The target was a short-chain alcohol dehydrogenase from the IRL clade.

Target sequence: MAEAPSANTTLRLAGKIAIVTGGASGIGEATAHVFANEGVRKVVIADIQDELGNQVAMSIGNERCAFIHCDVANEDEVQNLIQTTVNTYGQKLKGSSL

Starting nanobody, numbered sequentially along the chain: QVQLQESGGGLVQAGGSLRLSCAASGTIDIIHYAGWYRQAPGKERELVAGIYSTGSTKYADSVKGRFTISRDNAKNTVYLQMNSLKPEDTAVYYCAVRLLDRDGGQSSPLYWGQGTQVTVSS

Computed backbone of the complex, before any changes:
């Protein structure tokens, strides 16, 4: 069956980290900006477009937004994205009320 | 500023083995993804093997069962063990890595090595 045209999906880890797939452009980029403006602790942009994704993360601010390369059609890459996000930004989970 | 140093290429008879290494230096970032690619004269570059930070691997059908990719995260080094080599494996082999910035978690673009020649004689 044909792939779905929408590549934008949002995953929240305990409400403090938002992962935005397709976040390098279009609706995904706008969604990443919205989450950053709403005060989510960290926004992770997941996309295959390395240059655009890094530019979006820099425009939002690297302290609040990171870009991780991920082809969401590949289950191993999605698992890698989630594990990397938890390992990198989830260090407070051990001592936090999450 | 990241440097990839490939080694282990050379001339080998069909049926032989080679082990390629690719060490990433000039950075403390970790390898997020690493792959070995090859390009024979007149052909497009193709993926040979890839490995993710989770440990998951992928292989081209033509090398499956003969080649093994592995990594040493402490040394930022990726290996390709090449067994049962065939003349069709003759190519320039390139290491490619994507790094993850430890502080910000940013994925880099792919960095490419300069290539190492593998020649398999019949």
């Amino acid at each position: 069956m044909a792939e779905a045209p929408s590549a934008n999906t949002t995953l929240r880890l305990a409400g403090k980290i938002a992962i935005v797939t397709g976040g390098a452009s279009g609706i995904g980029e706008a969604t990443a900006h919205v989450f950053a403006n709403e005060g989510v602790r960290k926004v992770v942009i997941a996309d295959i477009q390395d240059e655009l994704g890094n530019q979006v993360a820099m425009s939002i601010g690297n302290e609040r937004c990171a870009f991780i390369h991920c082809d969401v059609a590949n289950e191993d890459e999605v698992q890698n994205l989630i594990q990397t996000t938890v390992n990198t930004y989830g260090q407070k989970l051990k001592g936090s009320s999450l | 500023q990241v440097q990839l140093q490939e080694s282990g290429g050379g001339l080998v008879q069909a049926g032989g083995s080679l082990r390629l290494s690719c060490a990433a230096s000039g950075t403390i970032d970790i390898i997020h993804y690493a792959g070995w690619y090859r390009q024979a004269p007149g052909k497009e570059r193709e993926l040979v093997a890839g490995i993710y930070s989770t440990g998951s691997t992928k292989y081209a059908d033509s090398v499956k069962g003969r080649f093994t990719i592995s990594r040493d995260n402490a040394k930022n080094t990726v290996y390709l063990q090449m067994n049962s080599l065939k003349p069709e494996d003759t190519a320039v082999y390139y290491c490619a890595v994507r790094l993850l910035d430890r502080d910000g978690g940013q994925s880099s673009p792919l960095y490419w090595g300069q290539g190492t020649q593998v020649t398999v004689s019949s």

All structures and effects on binding described here came from computation rather than measurement.

## Design 1: Q106→F

The edit Q106→F, in the nanobody's CDR3, was expected to reduce affinity. Glutamine had rested against target A66 and hydrogen-bonded to N62 and the backbone of C65 and F67. The variant could not be placed reliably on the target, plausibly because a bulky ring with no polar group suited this exposed backbone poorly. The starting nanobody remained the current lead.

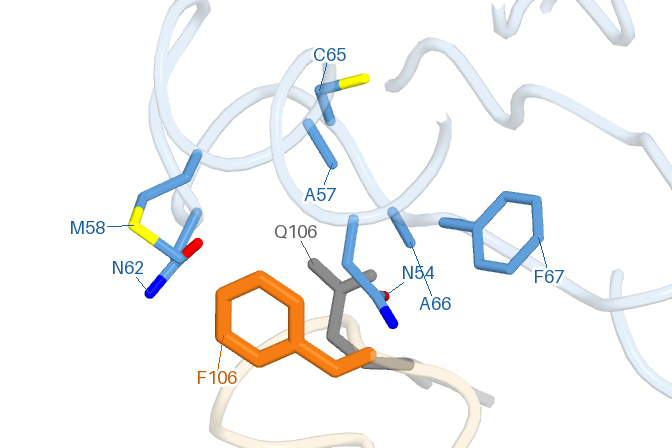
Q106→F near target N62, C65, A66 and F67, with the old side chain gray, the new one orange and target residues blue. Throughout, dashed lines are the polar contacts of just the one model drawn; the discussion ignores those that don't recur across predictions.

## Design 2: G105→E and S107→G

Combining G105→E and S107→G in CDR3 gave what was expected to be a much weaker binder. G105 had only grazed the target, whereas S107 had paired backbone to backbone with its strand residue F67 and hydrogen-bonded to N54 and H69. No dependable pose emerged. Crowding by glutamate or added flexibility from glycine could have disturbed that pairing.

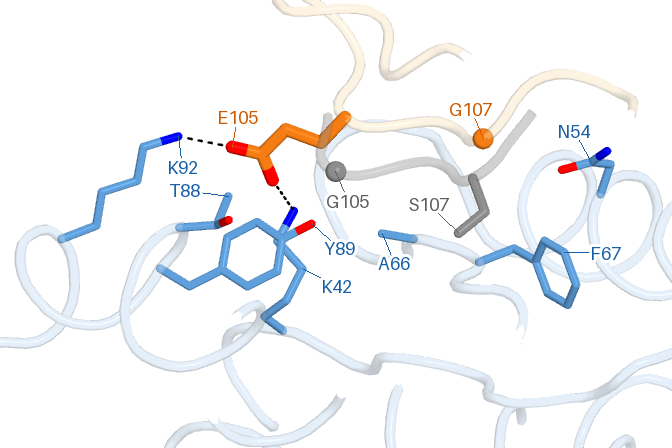
G105→E and S107→G beside target N54, A66, F67 and Y89.

## Design 3: S53→H

In CDR2, S53→H was expected to leave affinity essentially unchanged. Serine had hydrogen-bonded to N80 on a target helix; histidine did so through its backbone and also leaned on T84. Contacts shifted elsewhere, with hydrogen bonds lost to target D76, E77 and Y89 and a backbone pairing gained with F67. Gains and losses apparently balanced, and serine was kept.

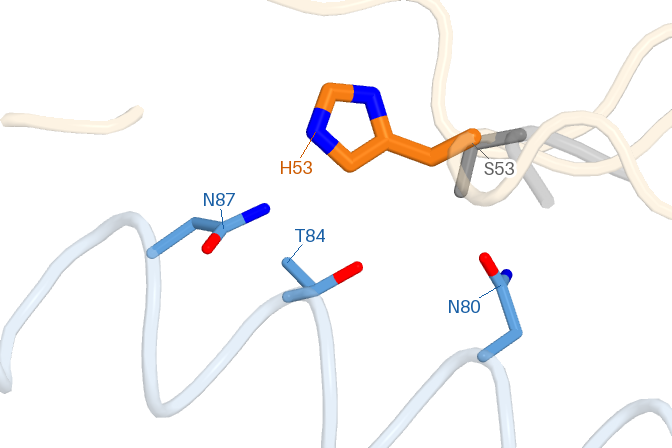
S53→H with target N80, T84 and N87.

## Design 4: Y52→W and R98→I

A large reduction in affinity was expected from Y52→W in CDR2 together with R98→I in CDR3. Y52 had lain against target D76, E77 and N80, hydrogen-bonding to E77, while R98 had formed a salt bridge with D50 and a hydrogen bond with H69. The variant's binding mode was uncertain. Losing either the tyrosine hydroxyl or the arginine charge could have deprived this acidic surface of a partner.

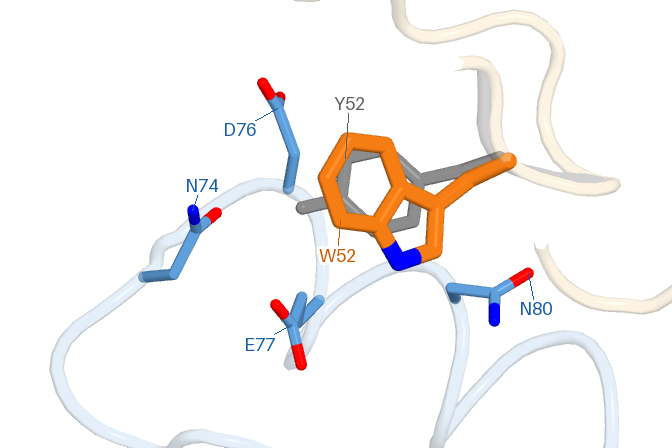
Y52→W near target D76, E77 and N80, with the variant superimposed on the earlier design's pose.

## Design 5: Q106→S

With Q106→S, the nanobody was expected to be a stronger binder, and it became the current lead. Serine gave up glutamine's contacts with target N62, C65 and A66, but kept the hydrogen bond to the F67 backbone and nestled against that residue. Neighboring binder residue S107 lost its packing along the strand, so the contacts alone did not explain the gain. A short polar side chain may simply have fitted more easily.

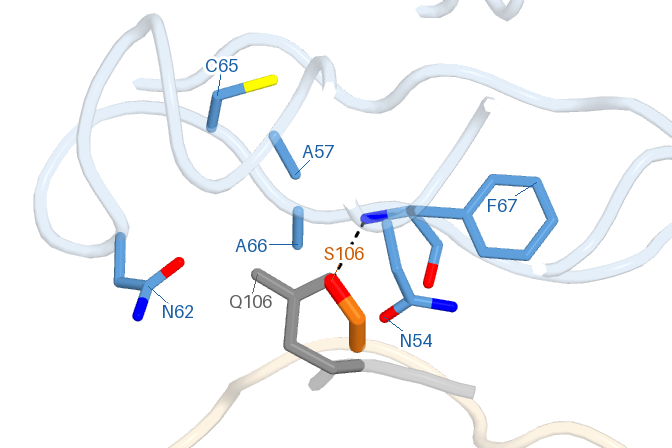
Q106→S among target N62, C65, A66 and F67.

## Design 6: H32→Y and S107→T

The pairing of H32→Y in CDR1 with S107→T was expected to enhance affinity. Tyrosine retained histidine's contacts with target I68 and T84, trading a hydrogen bond to N80 for packing. Threonine preserved serine's hydrogen bonds and added contact with I68, plausibly through its extra methyl group. Binder L100 also reached target T84. This design could not separate the edits, and both were carried into the current lead.

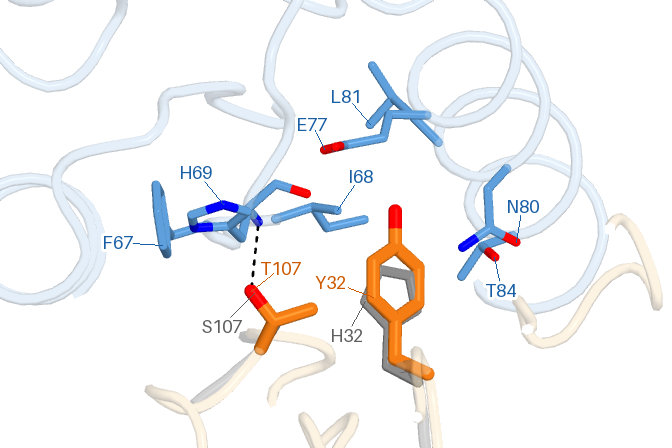
H32→Y and S107→T with target F67, I68, H69, N80 and T84.

## Design 7: S56→N and T107→V

Little change in affinity was expected when S56→N in CDR2 accompanied T107→V. Asparagine kept serine's hydrogen bond to target D76 and added one to Q79. Valine, similar in shape to threonine but lacking its hydroxyl, maintained the F67 pairing and I68 contact while losing the bonds to N54 and H69. The edits may have offset each other, and neither was retained.

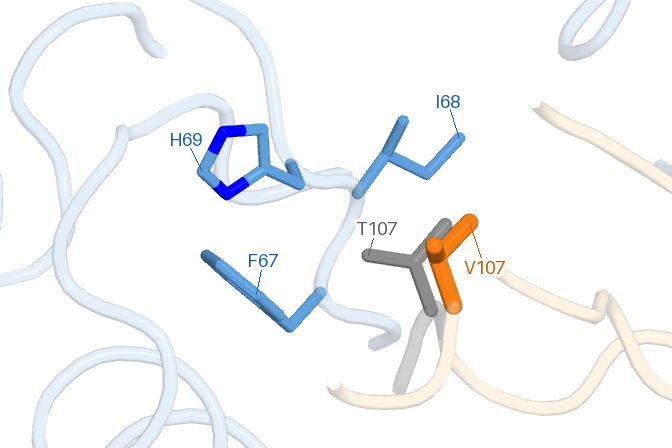
T107→V alongside target F67, I68 and H69.

## Design 8: Y32→D and P109→V

The design carrying Y32→D and the CDR3 edit P109→V was expected to be a far weaker binder, and its position on the target was unresolved. Y32 had covered target I68, N80 and T84, whereas P109 had merely brushed D50. Aspartate may have brought unwelcome charge to a partly nonpolar patch, or removing proline may have loosened the loop.

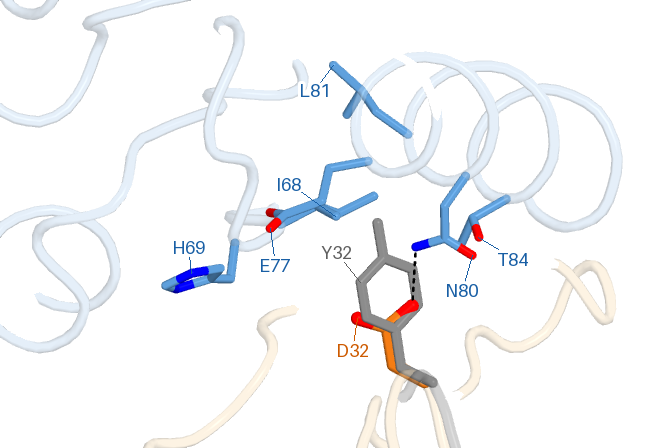
Y32→D facing target I68, N80 and T84.

## Design 9: S106→M and P109→K

Together, S106→M and P109→K were expected to reduce affinity sharply. Methionine lost serine's hydrogen bond to the target F67 backbone and scarcely contacted that residue. Lysine, like proline, stayed at the margin of target D50 and formed no salt bridge. Binder G105 also lost its bond to target Y89. The result was consistent with a preference for a polar residue at 106, although the proline's loss could have contributed.

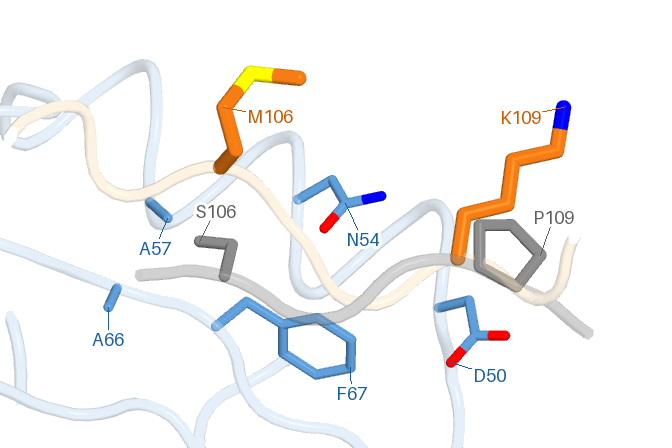
S106→M and P109→K near target D50, N54 and F67.

## Design 10: R98→S

On its own, R98→S was expected to make a much weaker binder. Arginine had bridged to target D50 while lying against and hydrogen-bonding to H69; serine made no lasting contact. New salt bridges from binder K58 and D103 to target E77 and K92, respectively, did not compensate. This isolated edit suggested that arginine's reach and charge were central to the interface.

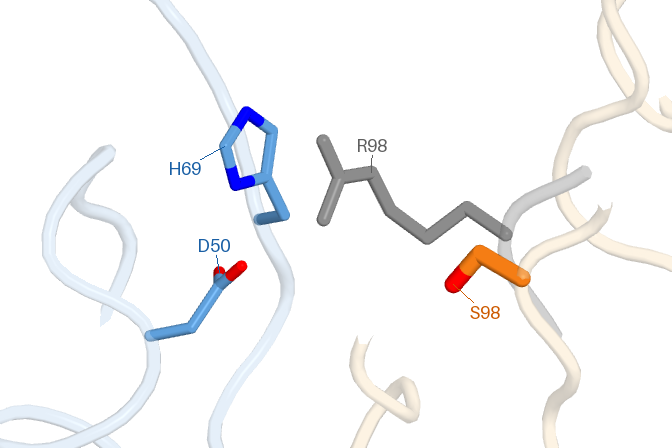
R98→S opposite target D50 and H69.

## Design 11: Y32→S and G105→I

Introducing Y32→S and G105→I was expected to reduce affinity greatly. The edits removed the ring that had covered target I68, N80 and T84, and added a branched side chain where the glycine backbone had hydrogen-bonded to target Y89. No convincing complex was obtained, so lost packing and strain in CDR3 both remained possible causes.

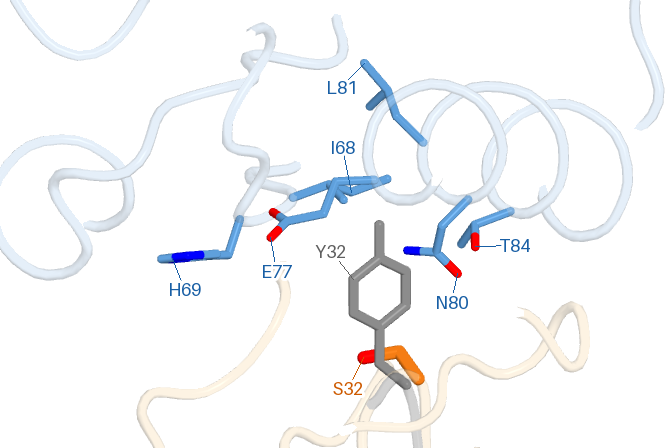
Y32→S with target I68, N80 and T84.

## Design 12: G104→P

The CDR3 edit G104→P produced what was expected to be a weaker binder. Glycine had made only glancing contacts, and proline settled against N62 in a target loop. However, binder Y32 and S53 lost contacts with target N80. Proline's restricted backbone may have altered how the nanobody sat, outweighing the new contact.

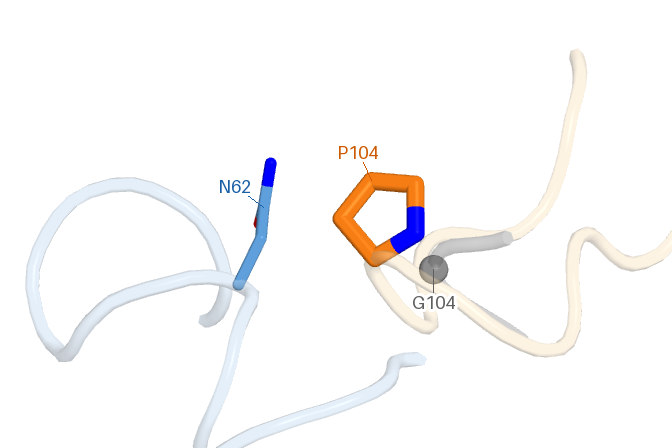
G104→P next to target N62.

## Design 13: S56→R and G105→I

Reduced affinity was expected for S56→R combined with G105→I. Arginine replaced serine's hydrogen bond to target D76 with a salt bridge and also touched Q79. Isoleucine met target N62 instead of bonding to Y89, and binder L100 lost contact with target T84. Since the charge pairing looked favorable, replacing the glycine was the likelier cost, though this was not isolated.

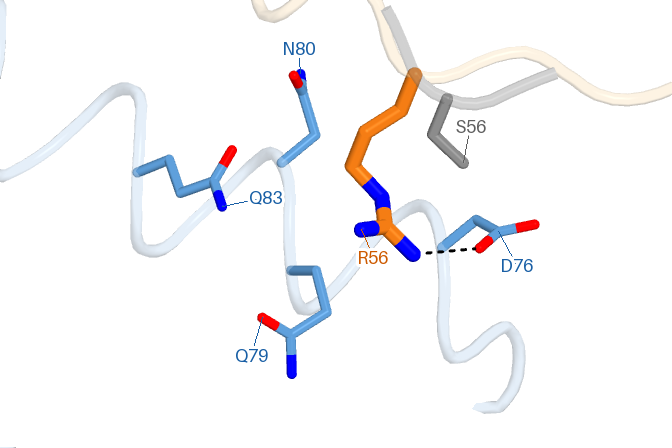
S56→R beside target D76, Q79, N80 and Q83.

## Design 14: R98→Q and G105→Y

With R98→Q and G105→Y, the nanobody was expected to be a considerably weaker binder. Glutamine still touched target H69 but lost both the hydrogen bond to it and the D50 salt bridge. Tyrosine lay against target T88 and Y89 in place of glycine's backbone bond. As in design 10, the missing arginine was a plausible cause, although tyrosine may have added to the loss.

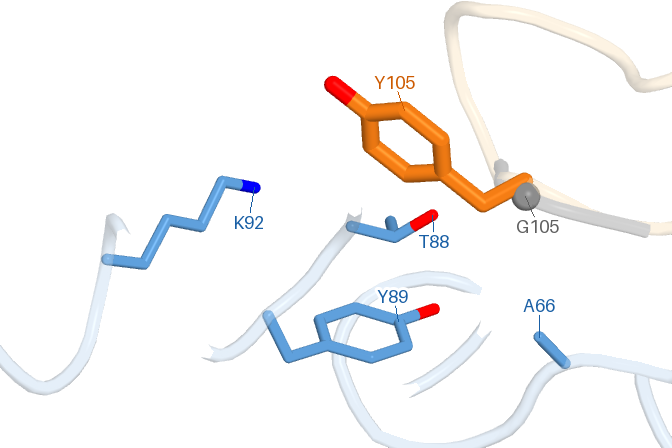
G105→Y with target A66, T88, Y89 and K92.

## Design 15: Y32→H and G104→T

The edits Y32→H and G104→T were expected to enhance affinity, and both entered the current lead. Histidine relinquished target I68 but stayed against N80 and T84, now hydrogen-bonding to both. Threonine rested on target N62, which glycine had only skimmed. Proline had made that contact too, so any benefit from threonine probably also depended on the loop shapes it allowed.

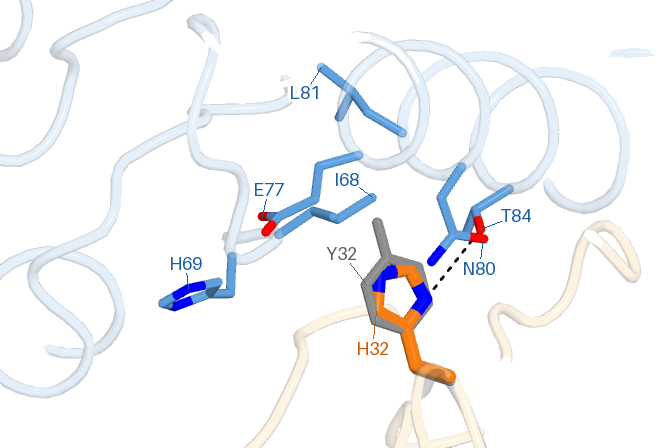
Y32→H among target I68, N80 and T84.

## Design 16: H32→Y

Making H32→Y alone was expected to yield a binder of similar strength, so histidine stayed. Tyrosine lost the hydrogen bonds to target N80 and T84 but remained against both and regained I68. The apparent equivalence of the rings pointed to G104→T as the source of the gain in design 15 and, less directly, to S107→T in design 6.

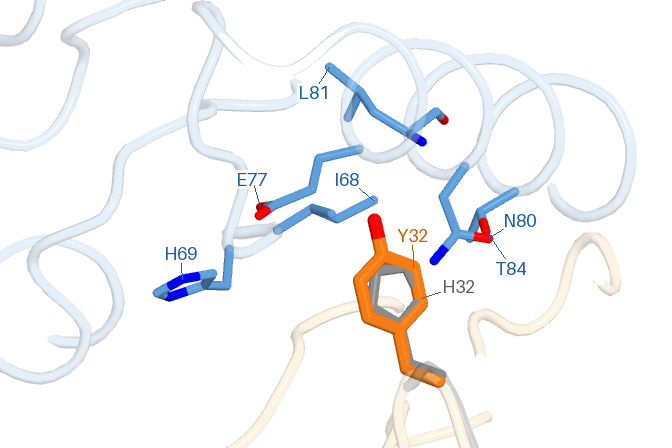
H32→Y with target I68, N80 and T84.

## The resulting nanobody and the target's preferences

Design 15 was the best overall. It differed from the start by G104→T, Q106→S and S107→T, had a confidently modelled interface, and was expected to be a much stronger binder.

Final sequence: QVQLQESGGGLVQAGGSLRLSCAASGTIDIIHYAGWYRQAPGKERELVAGIYSTGSTKYADSVKGRFTISRDNAKNTVYLQMNSLKPEDTAVYYCAVRLLDRDTGSTSPLYWGQGTQVTVSS

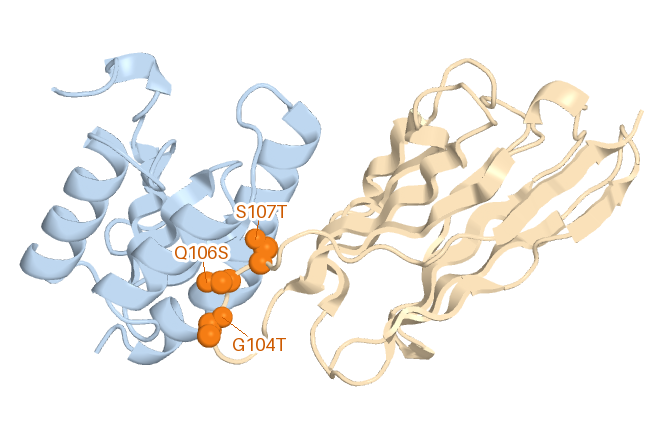
The whole final complex, with the target pale blue, the binder pale orange and side chains that differ from the start shown as orange spheres.

The predictions favored a CDR3 anchored by R98, whose long, positively charged side chain engaged target D50 and H69. Along the target strand at F67 and I68, they favored small hydroxyl-bearing residues, serine at binder position 106 and threonine at 107, with threonine at 104 against target N62. On the helix bearing target N80 and T84, either histidine or tyrosine served at binder position 32, supported by Y52, S53 and T54. Binder positions 53 and 56 appeared more tolerant of polar substitutions.

The predictions argued against removing R98, placing large nonpolar residues at 106 or putting proline at 104. Designs that lost the ring at 32 or replaced Y52, G105, P109 or, with glycine, S107 also fared poorly, though always with another edit present. Overall, the modelled interface rewarded modest side chains that preserved the salt bridge and strand pairing, while added bulk or charge brought no clear benefit.